Ranking nanobody variants against the KH-like domain of Der

A tryptophan, the largest of the amino acids, sits on a helix at the site considered here, among aromatic, polar and charged neighbours. The target is the KH-like domain of the GTPase Der from Hyphomonas neptunium, and the binder is a nanobody of 116 residues.

Target sequence: ARAKTGDLNRWLRHTVEHHPPPSVQGKRIKPRYMAQMKARPPTFVLIASRGDQMPEGYKRYLVNGIREAFDMHGVPIRLFVRQGK

Starting nanobody: QLQLVESGGGLVQAGGSMRLSCAASGTSKIAVMGWHRQAPGKQRELVAKINTFSIRYDDSVKGRFTISRDNTKNTVYLQMNSLKVEDTAVYYCAARTVPNYTRTYWGQGTQVTVSS

Computed backbone of the complex, before any changes:
Amino acid sequence: ARAKTGDLNRWLRHTVEHHPPPSVQGKRIKPRYMAQMKARPPTFVLIASRGDQMPEGYKRYLVNGIREAFDMHGVPIRLFVRQGK
Amino acid sequence: QLQLVESGGGLVQAGGSMRLSCAASGTSKIAVMGWHRQAPGKQRELVAKINTFSIRYDDSVKGRFTISRDNTKNTVYLQMNSLKVEDTAVYYCAARTVPNYTRTYWGQGTQVTVSS
């Protein structure tokens, strides 16, 4: 399964706006951009400021959202979060 | 807290059409809305669901049923055409909320009966 990059990033903005990442050590984590790297298994990279500090609970939130929004049920989804500006 | 109220069910002859409506109210933010149905003696099964980015239908209703959403009224609709006796069931509105998609809210159900 593959999501179009434009749809994925509109979804990301909406999803983060609804429920932003918690602050870690008093600093904000800001998701910037997401791309799908592979279709089988669906594999995504998220570029975020302070992305290396993103809590696992928030990563699960994003994965569950991708699964629901892009109908990727019944398959493993991989999400990698990398630091960026 | 989310409350779902269905309307529009009833009796219809095979080949006919019917439209179901489901209005959502409450403070929870909705991630996805949809319709499930349960025939006597069977498990509740997905009919259709809709979110901002996609629509999904069960194969048995593709081409005959259309789901749509009015975001200004927080209402989802199911237009059912070319109805068959096997579509007879209690139809339930369902919604899942953010952030974790873990809570499903259900309406009370509306009976749809398709006679031959």

All structures and binding changes here are a model's predictions, not measurements. Residues are numbered sequentially along each chain, without an antibody numbering scheme, and CDR1, CDR2 and CDR3 are the nanobody's three binding loops. Each step makes one mutation in the incumbent, the best design so far, and the variant takes over only if it ranks higher. The starting design cannot be placed on the target with confidence, so its contacts are unknown.

1. The predicted effect of N100D, in CDR3, on binding is neutral when judged against the incumbent. Aspartate keeps roughly the shape of asparagine while adding a negative charge. Neither design has a reliable position on the target, so no contact explains the tie. The starting design remains the incumbent.

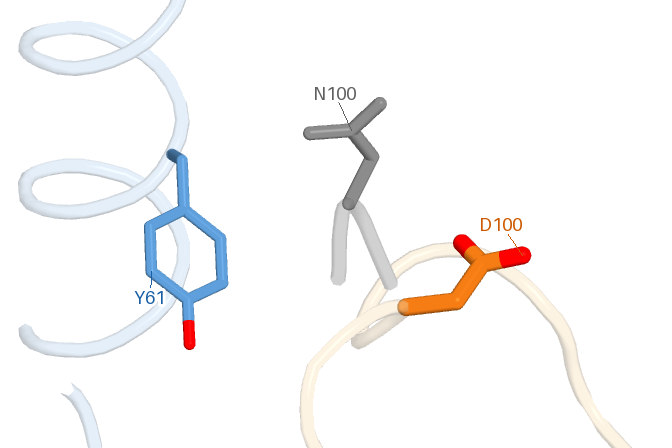
Close-up of N100D, with the old side chain in gray, the new one in orange and target residue Y61 in blue. Only one of the repeated predictions is pictured each time, with dashes for its possible hydrogen bonds; a bond that most other predictions lack is treated as absent in the text.

2. K49L, in CDR2, versus the incumbent: the advantage in predicted binding goes to the incumbent. Leucine replaces a long, flexible, positively charged side chain with a branched hydrocarbon. The loss of reach or of a polar tip may matter, although the placement is too uncertain to identify a partner.

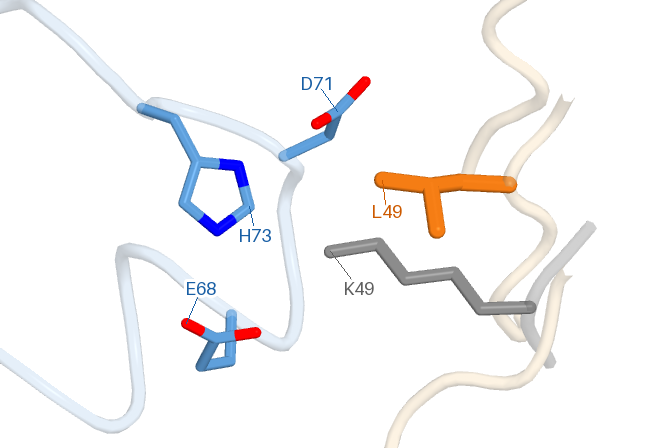
K49L is shown with target residues E68, D71 and H73.

3. Y101N, in CDR3, is predicted to render the nanobody less potent than the incumbent at binding the target. Asparagine can still form hydrogen bonds, but it is much shorter than tyrosine and has no ring to lay against a surface. With no trustworthy contacts for either design, a need for that ring is only an inference. Y101 stays.

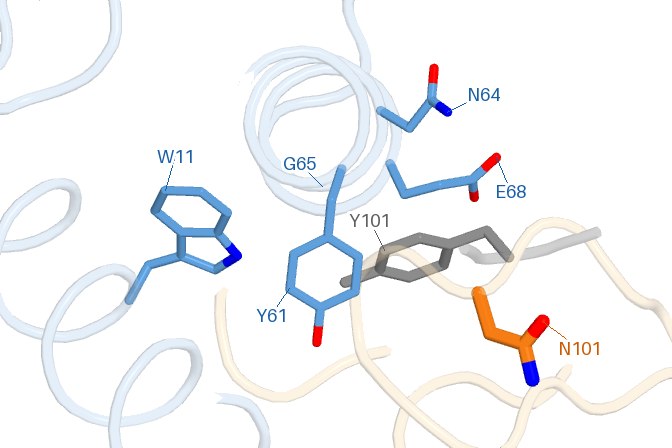
Y101N is shown with target residues W11, Y61, N64, G65 and E68.

4. As a result of N100P, predicted affinity decreases. Proline restricts the backbone and removes its amide hydrogen, neither of which aspartate does at the same position. CDR3 may therefore tolerate a new charge here more easily than a new constraint, though the modelled complex is too uncertain to confirm it.

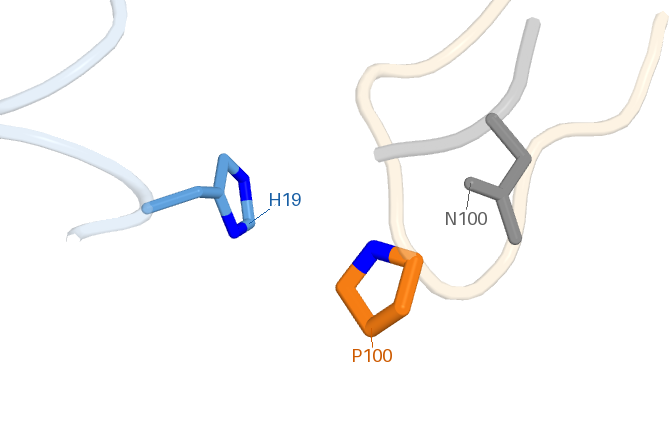
N100P is shown with target residue H19, the old binder overlaid on the new pose.

5. With K49H in place, the target is expected to be engaged worse than by the incumbent. Histidine is polar, but it is shorter and stiffer than lysine and mostly uncharged at neutral pH. There are no dependable contacts to compare, yet polarity alone appears insufficient at this CDR2 position.

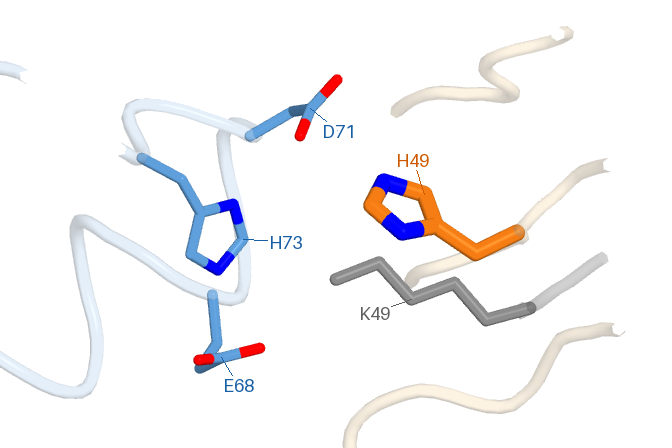
K49H appears alongside target residues E68, D71 and H73.

6. F53K, in CDR2, likely disfavors complex formation, according to the prediction. A flat hydrophobic ring gives way to a flexible chain whose charge is costly to bury. The result would fit a role for F53 in nonpolar packing, but neither design is docked firmly enough to show one.

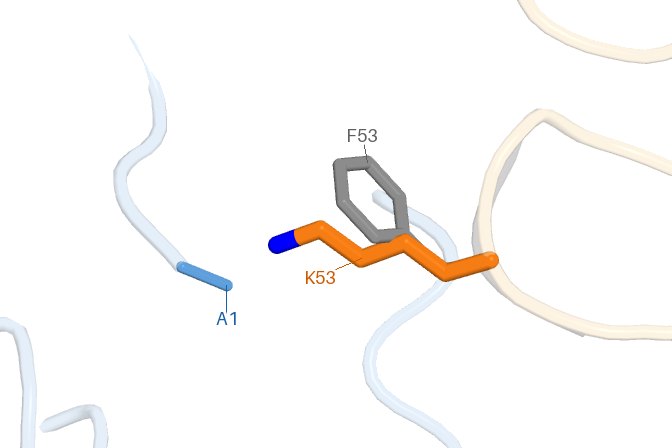
F53K is shown with target residue A1, the old binder superimposed on the new pose.

7. The effect of F53G on computed binding, judged against the incumbent, is a reduction. Glycine removes the side chain and loosens the backbone without adding charge. The binding geometry is again unresolved, but since lysine and glycine both lose, the missing ring is the simplest shared explanation.

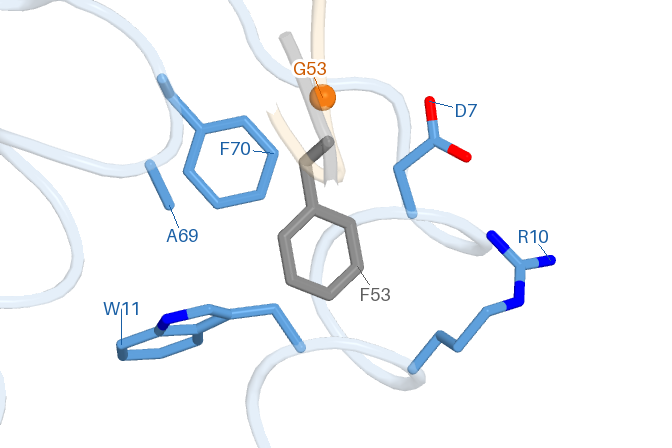
F53G appears with target residues D7, R10, W11, A69 and F70.

8. N51R, in CDR2, versus the incumbent: modelled binding favors the incumbent. Arginine is much longer than asparagine and brings a positive charge. Either its bulk or its charge could be unwelcome, and without a credible placement the two cannot be told apart.

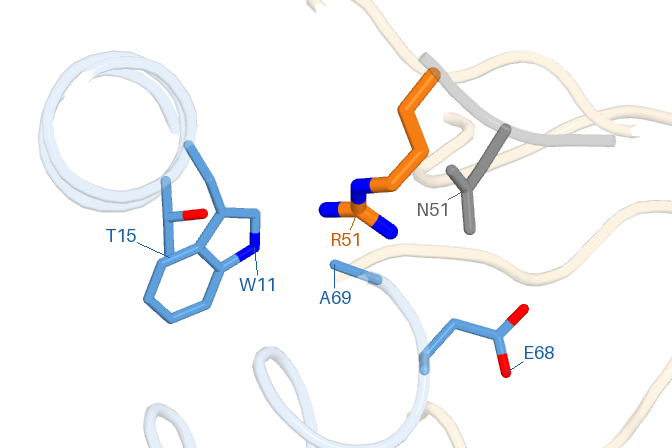
N51R is shown with target residues W11, T15, E68 and A69.

9. K49V may, by the prediction, leave the nanobody less potent at binding than the incumbent. Valine is short, nonpolar and branched close to the backbone. No reliable contacts account for the loss, but valine, leucine and histidine all lack lysine's ability to hold a polar group far from the main chain.

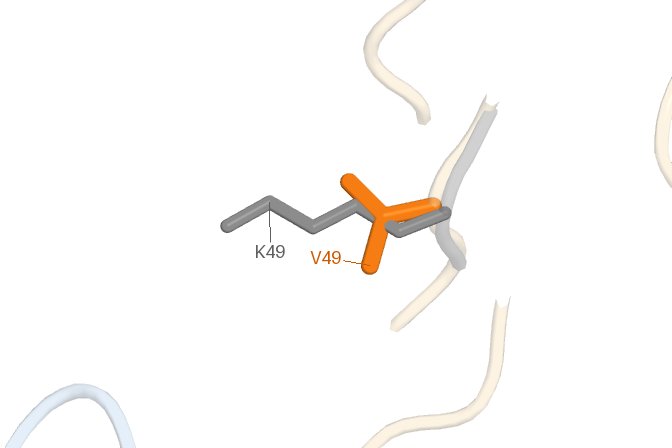
K49V is shown with the old binder overlaid on the new pose and no target residue near enough to draw.

10. As a result of N100S, predicted affinity holds. The nanobody's position on the target is still uncertain. Asparagine, aspartate and serine rank about equally here, which suggests that this part of CDR3 accepts a range of small polar residues. The incumbent is still the starting design.

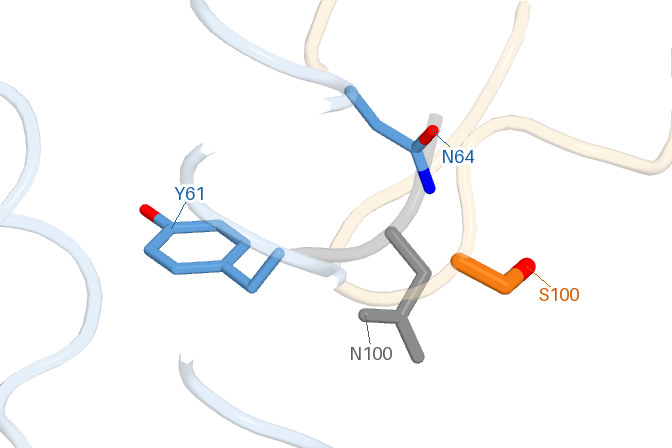
N100S appears with target residues Y61 and N64.

11. With R56Q in place in CDR2, the target is predicted to be engaged less well than by the incumbent. Glutamine retains hydrogen-bonding groups but gives up arginine's charge and some of its length. A lost attraction to an acidic target residue is plausible, though neither model is sure enough to show it. R56 is kept.

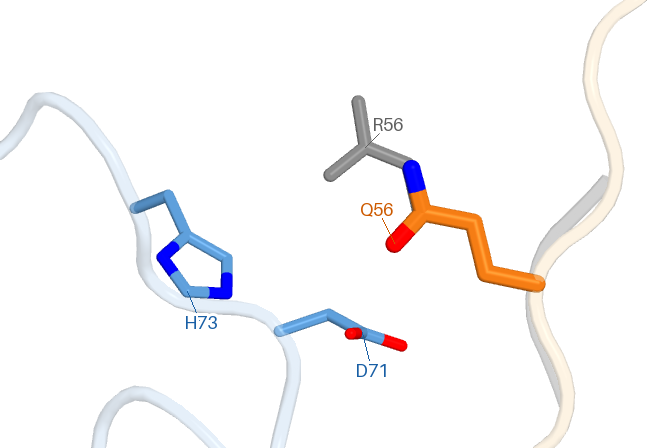
R56Q is shown with target residues D71 and H73.

12. N51T is predicted to favor complex formation. The nanobody now takes a well-defined position, in which T51 of CDR2 rests against target A69 and forms a hydrogen bond to its backbone. Threonine offers a hydroxyl and a methyl group on a compact frame, which may suit a close approach to the target helix better than asparagine or the much longer arginine. The N51T variant becomes the incumbent.

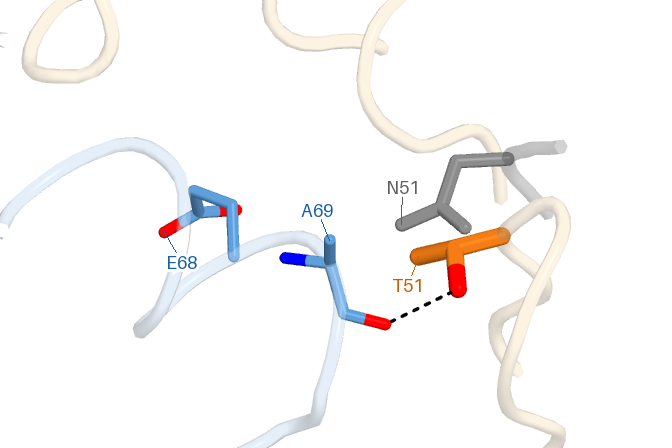
N51T is shown with target residues E68 and A69.

13. The effect of K29P, in CDR1, on predicted binding is neutral relative to the new incumbent. Lysine lies against target H18, and proline does the same, so this contact seems to need hydrocarbon surface more than charge. Binder S54 also gains a hydrogen bond to the backbone of target A69, without lifting the ranking. The mutation is not carried forward.

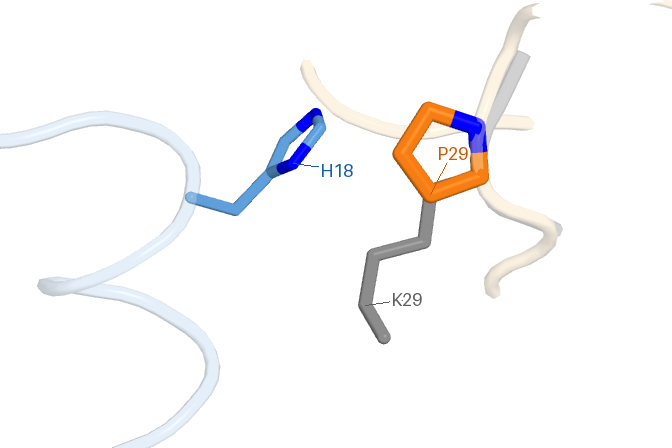
K29P appears with target residue H18.

14. V32S, in CDR1, versus the incumbent: the advantage in computed binding goes to the variant. Valine only grazes target E68, whereas serine sits against it and forms a hydrogen bond. Elsewhere, binder K49 gains a salt bridge with E68 and binder R96 settles against the same glutamate, while binder F53 loses its contact with target A69. A small hydroxyl probably suits the carboxylate better than valine's methyl groups and may leave room for other partners. The incumbent is now V32S/N51T.

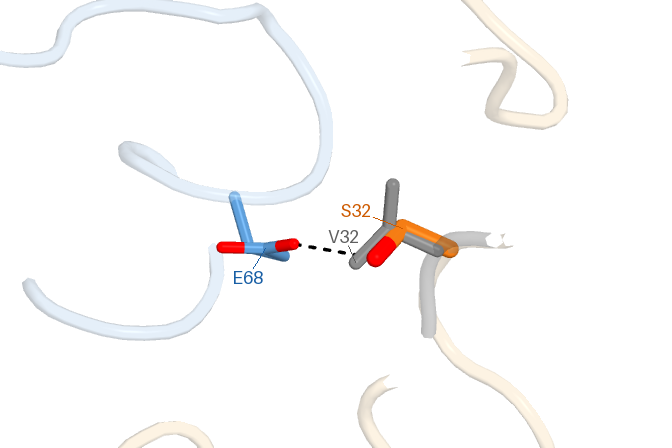
V32S is shown with target residue E68.

15. F53D is predicted to render the nanobody far less potent at binding than the incumbent. The phenylalanine lies against target D7, W11 and F70, and with aspartate in its place the nanobody no longer has a dependable position at all. The mutation removes a ring from two aromatic partners and would put a negative charge near D7. Repulsion may add to the damage, but the losses with lysine and glycine point to the ring itself.

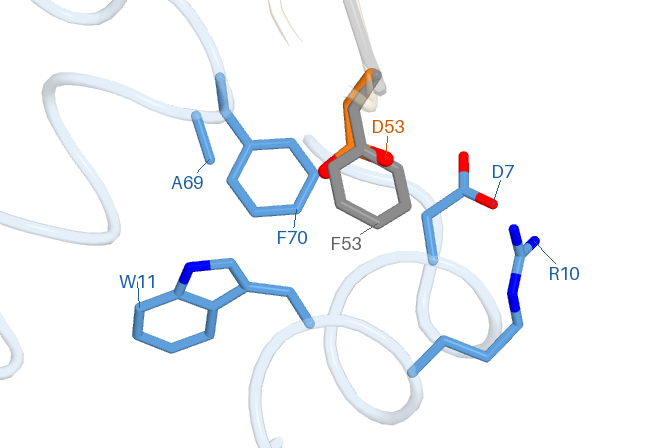
F53D is shown with target residues D7, R10, W11, A69 and F70, the variant overlaid on the earlier design's pose.

16. As a result of K49Y, modelled affinity holds. Lysine makes a salt bridge with target E68 and a hydrogen bond to target H73. Tyrosine instead hydrogen-bonds to both the side chain and the backbone of E68, and lies against E68, D71 and H73. Positive charge thus seems dispensable if a long side chain with a polar tip supplies other contacts. That fits the losses with leucine, histidine and valine, although those come from the starting design. The incumbent keeps K49.

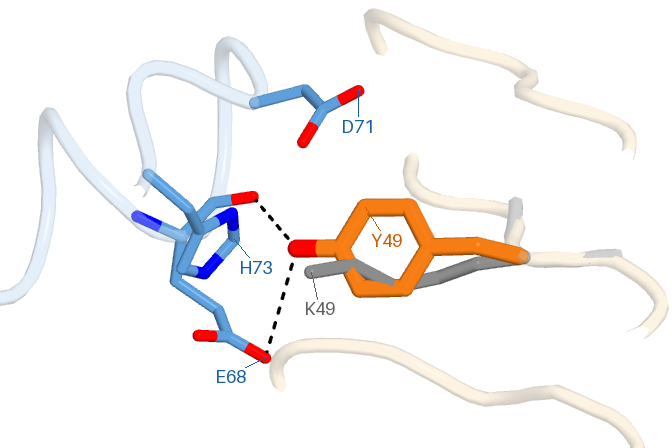
K49Y is drawn with target residues E68, D71 and H73.

17. With S54W in place in CDR2, the target is expected to be engaged worse than by the incumbent. Serine rests on target F70. Tryptophan keeps that contact and adds both packing and a hydrogen bond with target D71, so the contacts do not explain the loss. The large ring may be awkward to fit into this loop, and S54 stays.

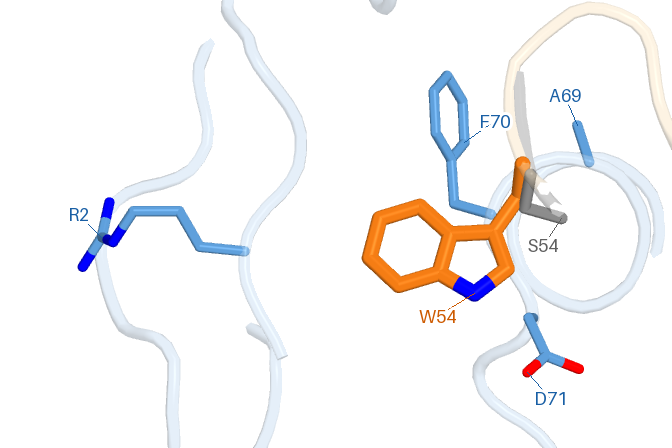
S54W appears with target residues R2, A69, F70 and D71.

18. P99K, in CDR3, is predicted to favor complex formation by a large margin. Proline lies against target Y61, while lysine only brushes H19 and Y61, so the gains appear to come from elsewhere. The backbone of binder V98 now hydrogen-bonds to target Y61, binder Y101 hydrogen-bonds to target W11, and binder F53 regains target A69. Packing is lost between binder R96 and target E68, and between binder V98 and target H18. Removing proline's constraint plausibly lets CDR3 settle into a better fit, though one substitution cannot show whether lysine itself matters. P99K joins the incumbent.

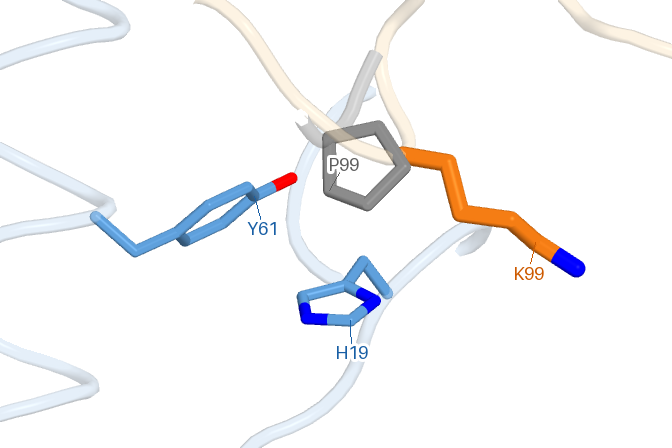
P99K is shown with target residues H19 and Y61.

19. The effect of S32K on predicted binding, judged against the incumbent, is a large reduction. The new lysine forms a salt bridge with target E68 in place of serine's hydrogen bond and close packing. Binder K49 loses its own bridge to E68 and pairs with target D71, binder Y101 trades its hydrogen bond to target W11 for one to Y61, and binder S54 loses its bond to the backbone of target A69. A long cation here seems to compete with K49 and unsettle the surrounding network, so S32 is retained.

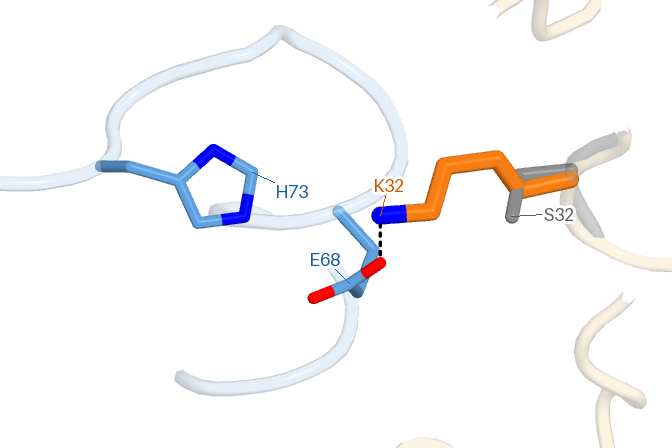
S32K is shown with target residues E68 and H73.

The best design overall is V32S/N51T/P99K, which ranks far above the start in predicted binding and has a confidently modelled interface.

Final nanobody: QLQLVESGGGLVQAGGSMRLSCAASGTSKIASMGWHRQAPGKQRELVAKITTFSIRYDDSVKGRFTISRDNTKNTVYLQMNSLKVEDTAVYYCAARTVKNYTRTYWGQGTQVTVSS

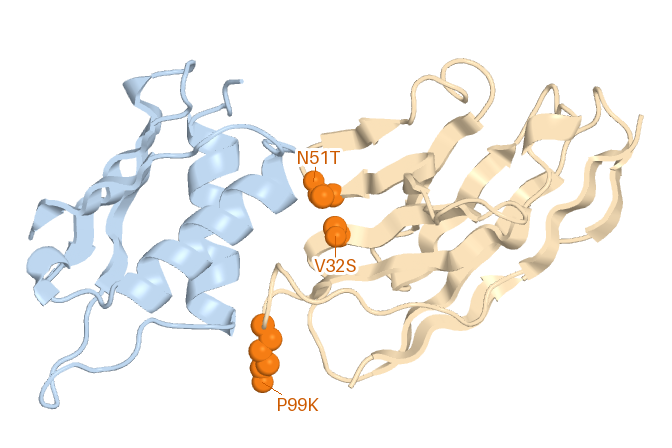
The whole final complex, with the target in pale blue, the binder in pale orange and the side chains that differ from the start as orange spheres.

The predictions favor a binder that surrounds target E68 with complementary partners: a small hydrogen-bond donor at binder position 32, and salt bridges from K49 and R96. Position 49 appears to need reach and a polar tip, which tyrosine also provides. Nearby, the compact hydroxyl residues T51 and S54 bond to the backbone of target A69, and binder R56 pairs with target D71, which may explain the cost of glutamine there.

They also favor two aromatic residues against target W11. Binder F53 covers D7, W11, A69 and F70, while binder Y101 hydrogen-bonds to W11 and T15 and lies along W11, Y61, N64, G65 and E68. Around them, binder V98 meets target T15 and Y61, binder T102 meets target N64, and either lysine or proline at binder position 29 can rest on target H18.

The changes to avoid, on these predictions, are removing the ring at 53 or 101, placing long or bulky side chains at 32, 51 or 54, shortening the side chain at 49 or 56, and stiffening CDR3 with proline at 99 or 100. A new salt bridge or hydrogen bond is best judged together with what happens to the rest of the modelled interface.